Interviewer: The target is the chemotaxis protein methyltransferase CheR from Sandaracinus amylolyticus, with this sequence: MTIVVIEDHADSLEMICEVLELRGLVAHGFSSGAAAWAAIAQSAPDVVMTDLRMGTMSGIELAKLVRNEPSLDGVALVALSGDVPELQRHQSDGLFDMLLAKPVDLVELPQRLEALRGRRAARVVDR

The starting design is an 84-residue minibinder: METAEEIEEEIDELEEALRIARKYRPKFIQRAREDPEGAEENMRQARELDEQIRDLKRKLEDAERKRRRHGGGHHHHRFRRFRR

Predicted structure:
Amino acid sequence: MTIVVIEDHADSLEMICEVLELRGLVAHGFSSGAAAWAAIAQSAPDVVMTDLRMGTMSGIELAKLVRNEPSLDGVALVALSGDVPELQRHQSDGLFDMLLAKPVDLVELPQRLEALRGRRAARVVDR
Amino acid sequence: METAEEIEEEIDELEEALRIARKYRPKFIQRAREDPEGAEENMRQARELDEQIRDLKRKLEDAERKRRRHGGGHHHHRFRRFRR
């Protein structure tokens, strides 16, 4: 399972990627939405997890780019934010498959992302 | 309704998460001293890891209690996890 992680705080990004890799996941970290988009467009990951508030390209803008690309329909999108009201505004708009509040839970995060495996491909499967 | 194997996996996951939280907490504190502009965010991250460390210790104690109730006696099991 390949995960793209976008977080503009360097040590936080390193910590998240280390947690995922210790659990056997492949993590590619980016500090900007533009750099992440270039990589995603070149090679589709299984999951994109993005901070919503970032400098030049927001996580919302990145999510819309992914959703507007048919070849990326299989990509799961995860929103990450310390702003709970912001997460709640996206609860029903269909952009994200999962909404995670900061701080990330170091135990549950890999398990939560692993649970997304196949959800986009099996869209009618009740879980 | 947890099995002994599920309890051991939980303990391993909690221990790994605890180690990572302890590894990165001082990094955030050090960055707060090195970067005044980012100090508030770095200290917030450190405080959040402090809270997680406390929670992870509690969960680990609970999981170890479950293991004692399942295992009993002098039984020692070492599970090797292969992530690759």

Where do they meet?

Designer: Binder helix 1 lies along a target helix carrying acidic Asp11, Glu14 and Glu18, nonpolar Met15, Val19 and Leu22, and basic Arg23. Binder helix 2 reaches target His9 and the target loop from Pro103 to Val107. All structures and outcomes here are computed, and only experiments could confirm them. Each step changes the template, the best binder so far.

Interviewer: Explain what Glu13Asp/Lys23Leu, in helix 1, does to binding.

Designer: It impairs predicted binding. The shorter Asp13 keeps the salt bridge to target Arg23 but loses the hydrogen bond to target Gln111. Leu23 cannot replace the lysine's salt bridge to target Glu18 and only grazes it. Either loss could matter.

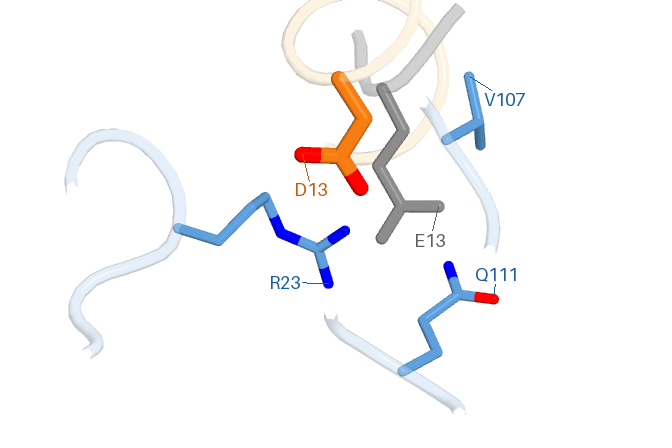
Glu13Asp beside target Arg23, Val107 and Gln111, with the old side chain gray, the new one orange and target residues blue. These views use one predicted model apiece and draw its polar contacts as dashes; the text goes by what most predictions agree on, which may be fewer bonds.

Interviewer: Is Lys27Pro/Arg83Met worse at binding than the template?

Designer: Yes, it is predicted to be worse. Proline, which tends to disrupt helices, removes Lys27's salt bridge to target Glu14, and binder Tyr24 loses its hydrogen bond to that glutamate. In the binder's tail, Met83 gives up the arginine's hydrogen bond to the backbone of target Leu22. The two effects aren't separated here.

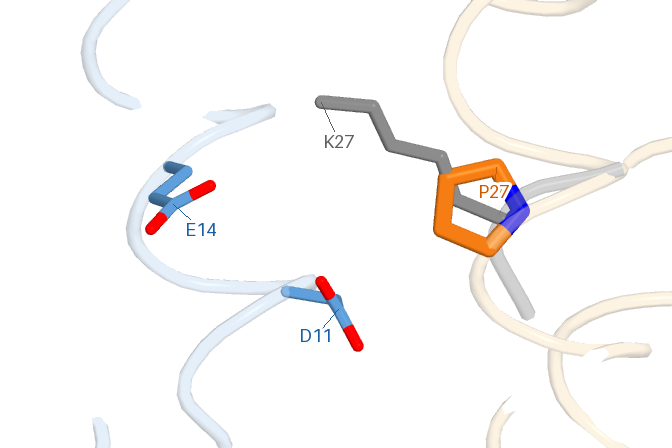
Lys27Pro with target Asp11 and Glu14.

Interviewer: Where does Tyr24Phe stand relative to the template?

Designer: About level in predicted binding. Without the hydroxyl, the hydrogen bonds to target Glu14 and Glu18 disappear, but the ring still rests against target Glu14 and Met15. That suggests the ring matters more.

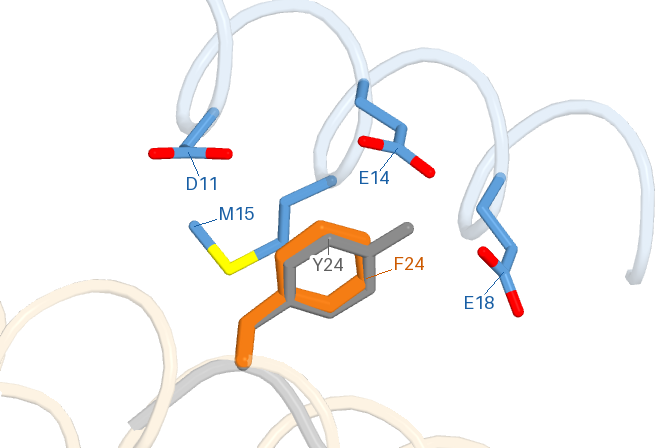
Tyr24Phe with target Asp11, Glu14, Met15 and Glu18.

Interviewer: What does Glu13Tyr do?

Designer: It leaves predicted binding about unchanged. Tyrosine trades the bonds to target Arg23 and Gln111 for contact with target Leu22, Arg23 and Val107, plus a hydrogen bond to Val107's backbone. Binder Ala17 loses touch with target Leu106. Gains and losses seem to cancel.

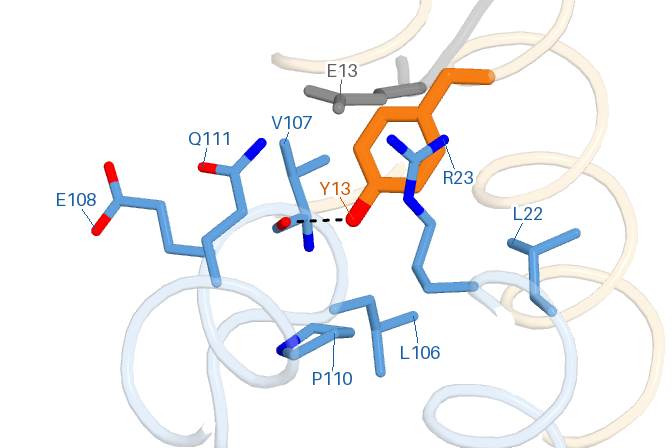
Glu13Tyr amid target residues including Leu22, Arg23, Val107 and Gln111.

Interviewer: Is Ala17Asp/Tyr24Asp worse than the template?

Designer: Yes, far worse in the prediction, with no reliable bound arrangement. In the template, Ala17 touches target Leu106, and Tyr24 sits by target Glu14 and Glu18. One charge against a leucine and another among acids could each be responsible.

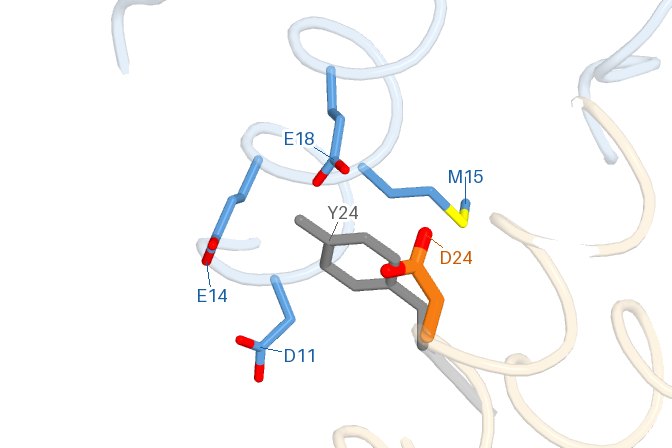
Tyr24Asp overlaid on the template's pose, with target Asp11, Glu14, Met15 and Glu18.

Interviewer: Where does Ala21Ile, in helix 1, stand?

Designer: Far behind the template in predicted binding. Isoleucine presses against target Leu106, which alanine only brushes, but binder Ala17 loses that leucine and binder Tyr24 loses its hydrogen bond to target Glu14. The extra bulk probably shifts the helix.

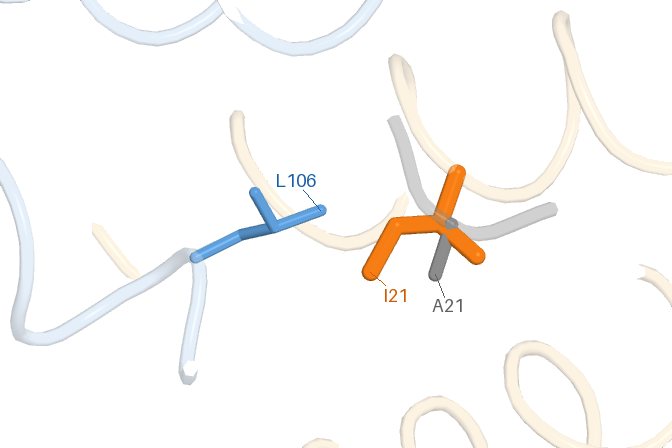
Ala21Ile with target Leu106.

Interviewer: Explain the effect of Arg83Gln.

Designer: Predicted binding stays about the same. Arginine bonds to the backbone of target Leu22 but also brings its positive charge near target Arg23. Glutamine makes no lasting contact, so this tail position appears to contribute little overall.

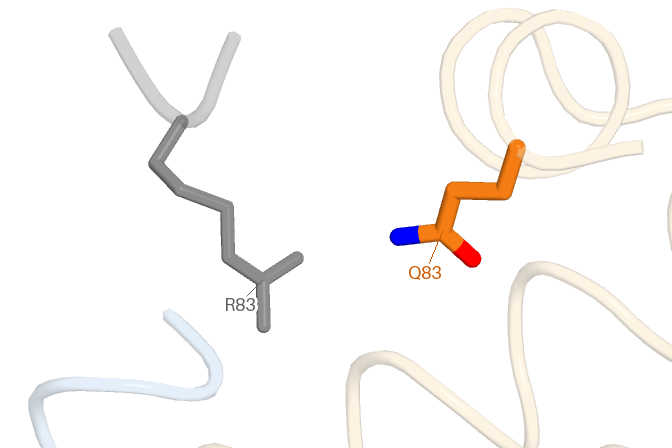
Arg83Gln, with the old binder overlaid on the new pose and no target residue near enough to draw.

Interviewer: Is Gln52Ile, in helix 2, worse than the template?

Designer: Yes, it is predicted to be far worse, and the binder finds no convincing position. Gln52 hydrogen-bonds to the backbone of target Val104 and Leu106. Isoleucine's side chain cannot, which likely removes an anchor on that loop.

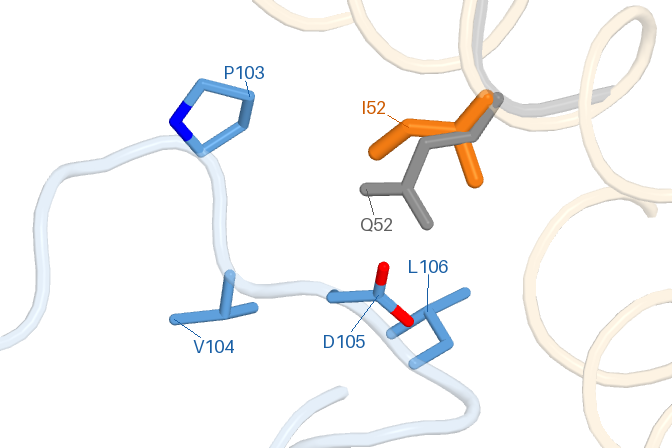
Gln52Ile overlaid on the template's pose, with target Pro103 to Leu106.

Interviewer: And where does Gln52Met stand?

Designer: Far behind in the prediction, again without a dependable pose. Methionine is flexible and close to glutamine in size, but lacks its amide. Together, the two changes point to hydrogen bonding as the requirement here.

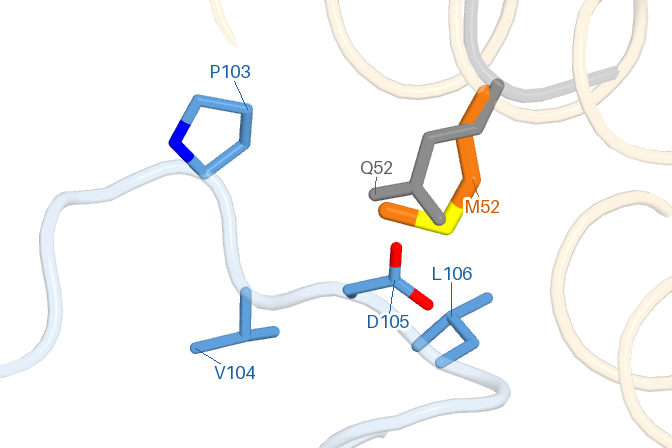
Gln52Met overlaid on the template's pose, with target Pro103 to Leu106.

Interviewer: What does Tyr24Arg/Arg83Glu do to binding?

Designer: It weakens predicted binding. Arg24 forms salt bridges to target Glu14 and Glu18 and still touches target Met15, but binder Lys23 no longer lies closely against Glu18. Glu83 has no stable partner. Since glutamine is tolerated at 83, I suspect the lost ring, though this pair cannot prove it.

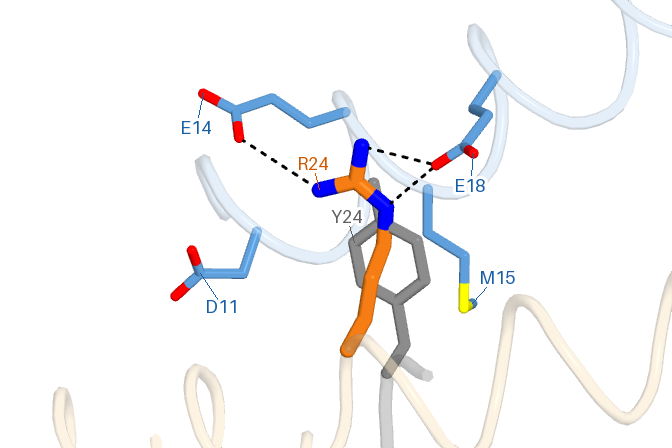
Tyr24Arg with target Asp11, Glu14, Met15 and Glu18.

Interviewer: Is Leu49Phe, in helix 2, worse than the template?

Designer: Yes, its predicted binding is worse. The ring keeps leucine's contact with target Met15 and adds target Pro103. Elsewhere, some contacts appear, including binder Arg31 with target His9, while others vanish, including binder Glu13's bond to target Gln111 and binder Phe28's contact with target Asp11. The larger side chain seems to unsettle the fit.

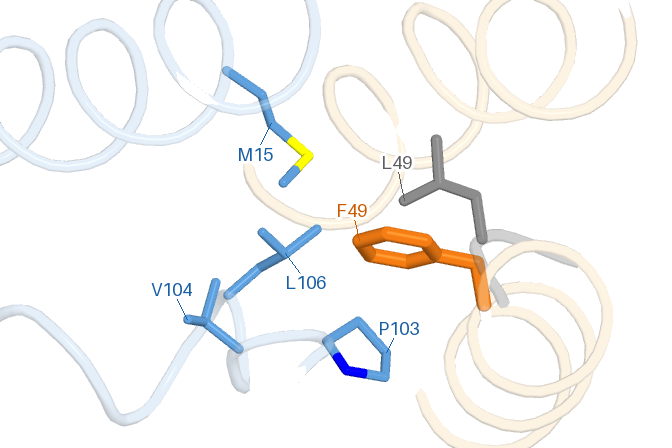
Leu49Phe with target Met15, Pro103, Val104 and Leu106.

Interviewer: Where does Lys23Met stand?

Designer: Behind the template in predicted binding. Methionine has similar reach but no charge, so the salt bridge to target Glu18 goes and little contact remains. This single change suggests the charge matters, which also fits the earlier pair containing Lys23Leu.

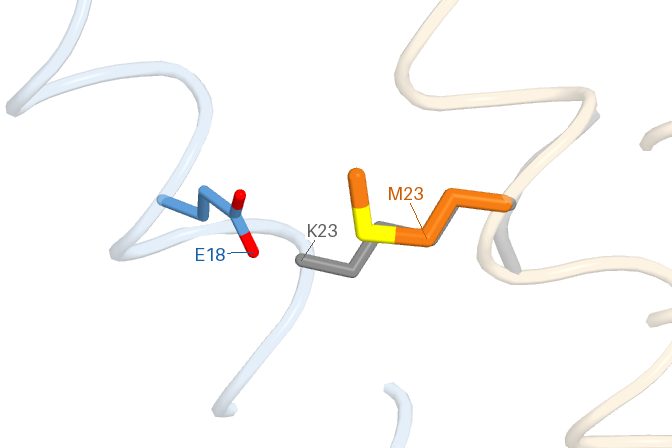
Lys23Met with target Glu18.

Interviewer: Explain what Ala21Gln does.

Designer: It greatly impairs predicted binding. Glutamine meets target Leu106 while binder Ala17 loses it. Binder Tyr24 and Lys27 gain contact with target Asp11, but binder Glu13 loses its bond to target Gln111 and binder Lys23 loosens against target Glu18. With polar and nonpolar replacements both faring poorly, size is the likely problem.

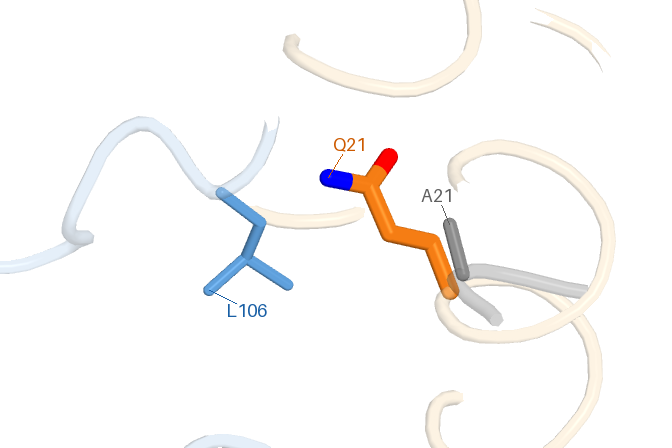
Ala21Gln with target Leu106.

Interviewer: Is Gln45Leu/Leu56Phe, in helix 2, worse than the template?

Designer: No, it is predicted to bind better, and it becomes the template. Gln45 only skims target Ser12, whereas Leu45 lies against target His9. Leu56 hardly reaches target Val107, whereas Phe56 covers target Leu106 and Val107. Both plausibly bury more nonpolar surface, and neither can be credited alone.

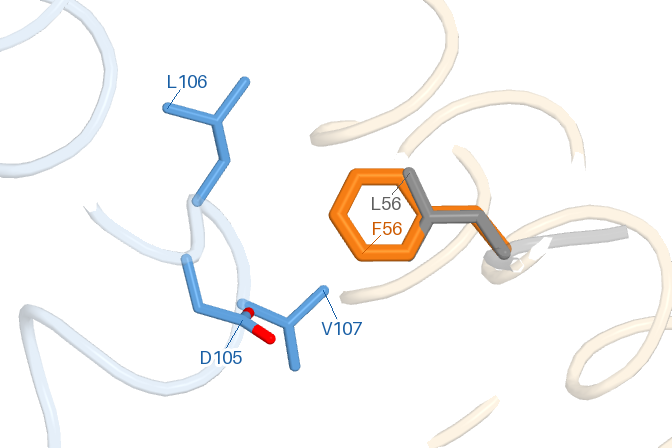
Leu56Phe with target Asp105, Leu106 and Val107.

Interviewer: Where does Phe82Tyr stand against this template?

Designer: About level in the prediction. Neither ring at this tail position holds a contact with the target, so the added hydroxyl seems to have nothing to do.

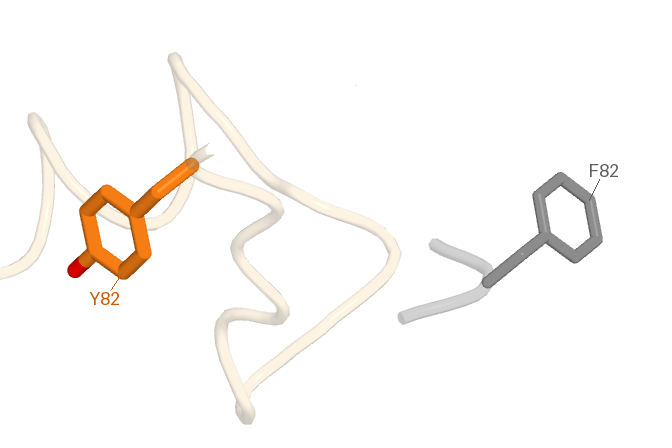
Phe82Tyr, with the old binder overlaid on the new pose and no target residue near enough to draw.

Interviewer: What does Glu9Met/Ile20Ser, in helix 1, do?

Designer: It sharply impairs predicted binding, leaving no credible pose. Binder Glu9 has no regular target partner, while Ile20 nestles against target Glu18, Val19 and Leu22. Putting a small, polar serine on that largely greasy patch is the likelier cause, though it isn't tested alone.

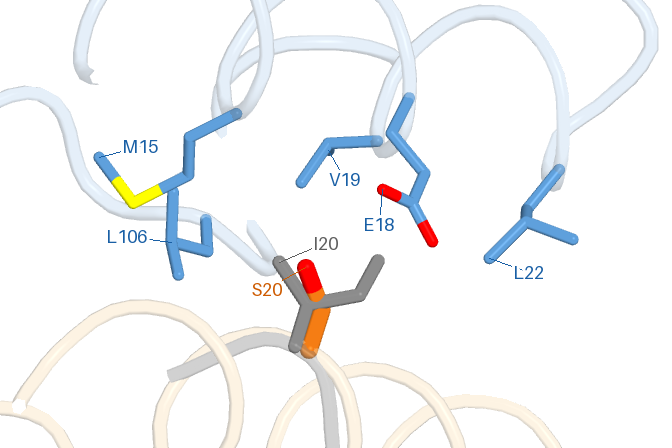
Ile20Ser overlaid on the template's pose, with target Met15, Glu18, Val19, Leu22 and Leu106.

Interviewer: With Leu45 and Phe56 in place, is Leu49Phe worse than the template?

Designer: Yes, far worse in the prediction. The ring extends from target Met15 to Pro103 and Leu106, and binder Ala17 loses Leu106. That echoes the larger residues at 21, so crowding around this target leucine may explain the bigger penalty.

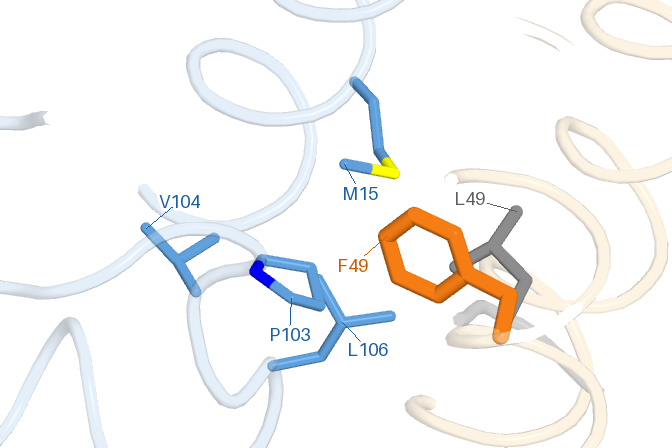
Leu49Phe with target Met15, Pro103, Val104 and Leu106.

Interviewer: Where does Glu16Val, in helix 1, stand?

Designer: Ahead in predicted binding, so it joins the template. Glutamate only brushes target Leu22 and Arg23, while valine settles against both. Further contacts form too: binder Ala17 with target Val107, binder Ile20 with target Leu106, and binder Phe56 with target Asp105. A compact nonpolar side chain apparently lets the surfaces sit closer.

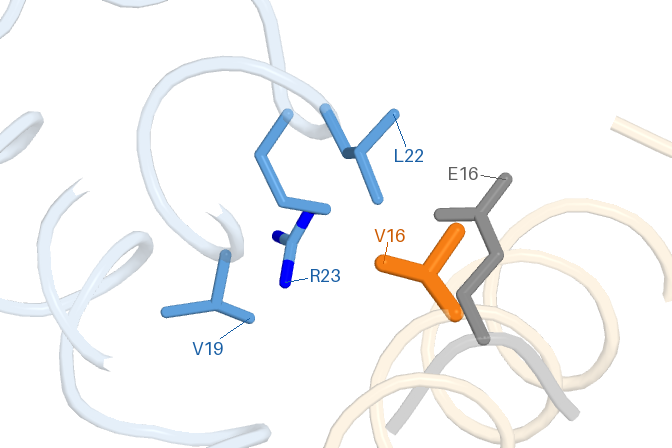
Glu16Val with target Val19, Leu22 and Arg23.

Interviewer: Explain what Tyr24Phe/Phe82Tyr does.

Designer: It leaves predicted binding about unchanged, so the template stays. Phe24 loses the hydrogen bonds but lies against target Glu14, Met15 and Glu18, while binder Lys23 loses close contact with Glu18. Tyr82 finds no lasting partner. This matches each change alone.

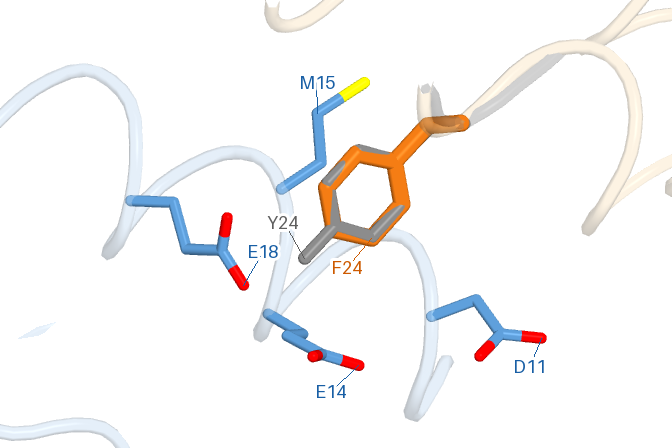
Tyr24Phe with target Asp11, Glu14, Met15 and Glu18.

Interviewer: Which design is best overall?

Designer: The one carrying Glu16Val/Gln45Leu/Leu56Phe, predicted to bind far better than the start, with a confidently modelled interface: METAEEIEEEIDELEVALRIARKYRPKFIQRAREDPEGAEENMRLARELDEQIRDFKRKLEDAERKRRRHGGGHHHHRFRRFRR

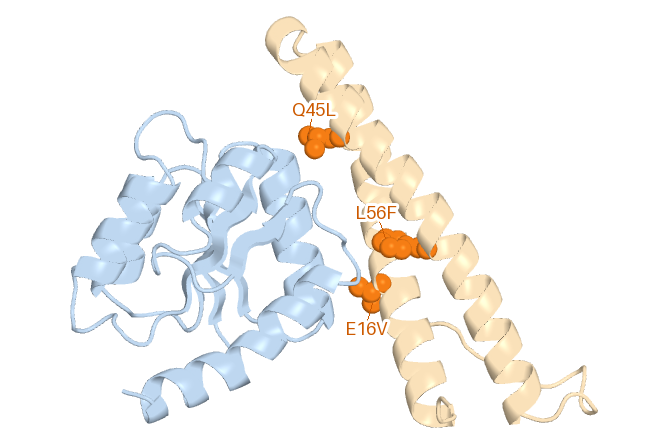
The final complex, with the target pale blue, the binder pale orange and side chains differing from the start as orange spheres.

Interviewer: What does this target want from a binder?

Designer: The predictions favor a snug nonpolar center: binder Ile20 against target Val19 and Leu22, binder Leu49 against target Met15, and small alanines at binder 17 and 21 beside target Leu106. They favor extending that surface with Val16 and the Leu45/Phe56 pair, and keeping Gln52's amide for the target loop's backbone.

Along the target's acidic stretch, they favor a positive Lys23 and an aromatic ring at binder 24, with or without a hydroxyl. Binder Lys27, Phe28 and Arg31 also line that stretch, though none is tested alone. Binder 13 accepts glutamate or tyrosine, and the tail seems to matter little.

They disfavor added bulk at binder 21 or 49, nonpolar replacements at 23 or 52 and, on less certain evidence from paired changes, acids at 17 or 24, serine at 20 and proline at 27. Added contact appears to help only when it leaves the neighboring contacts in place.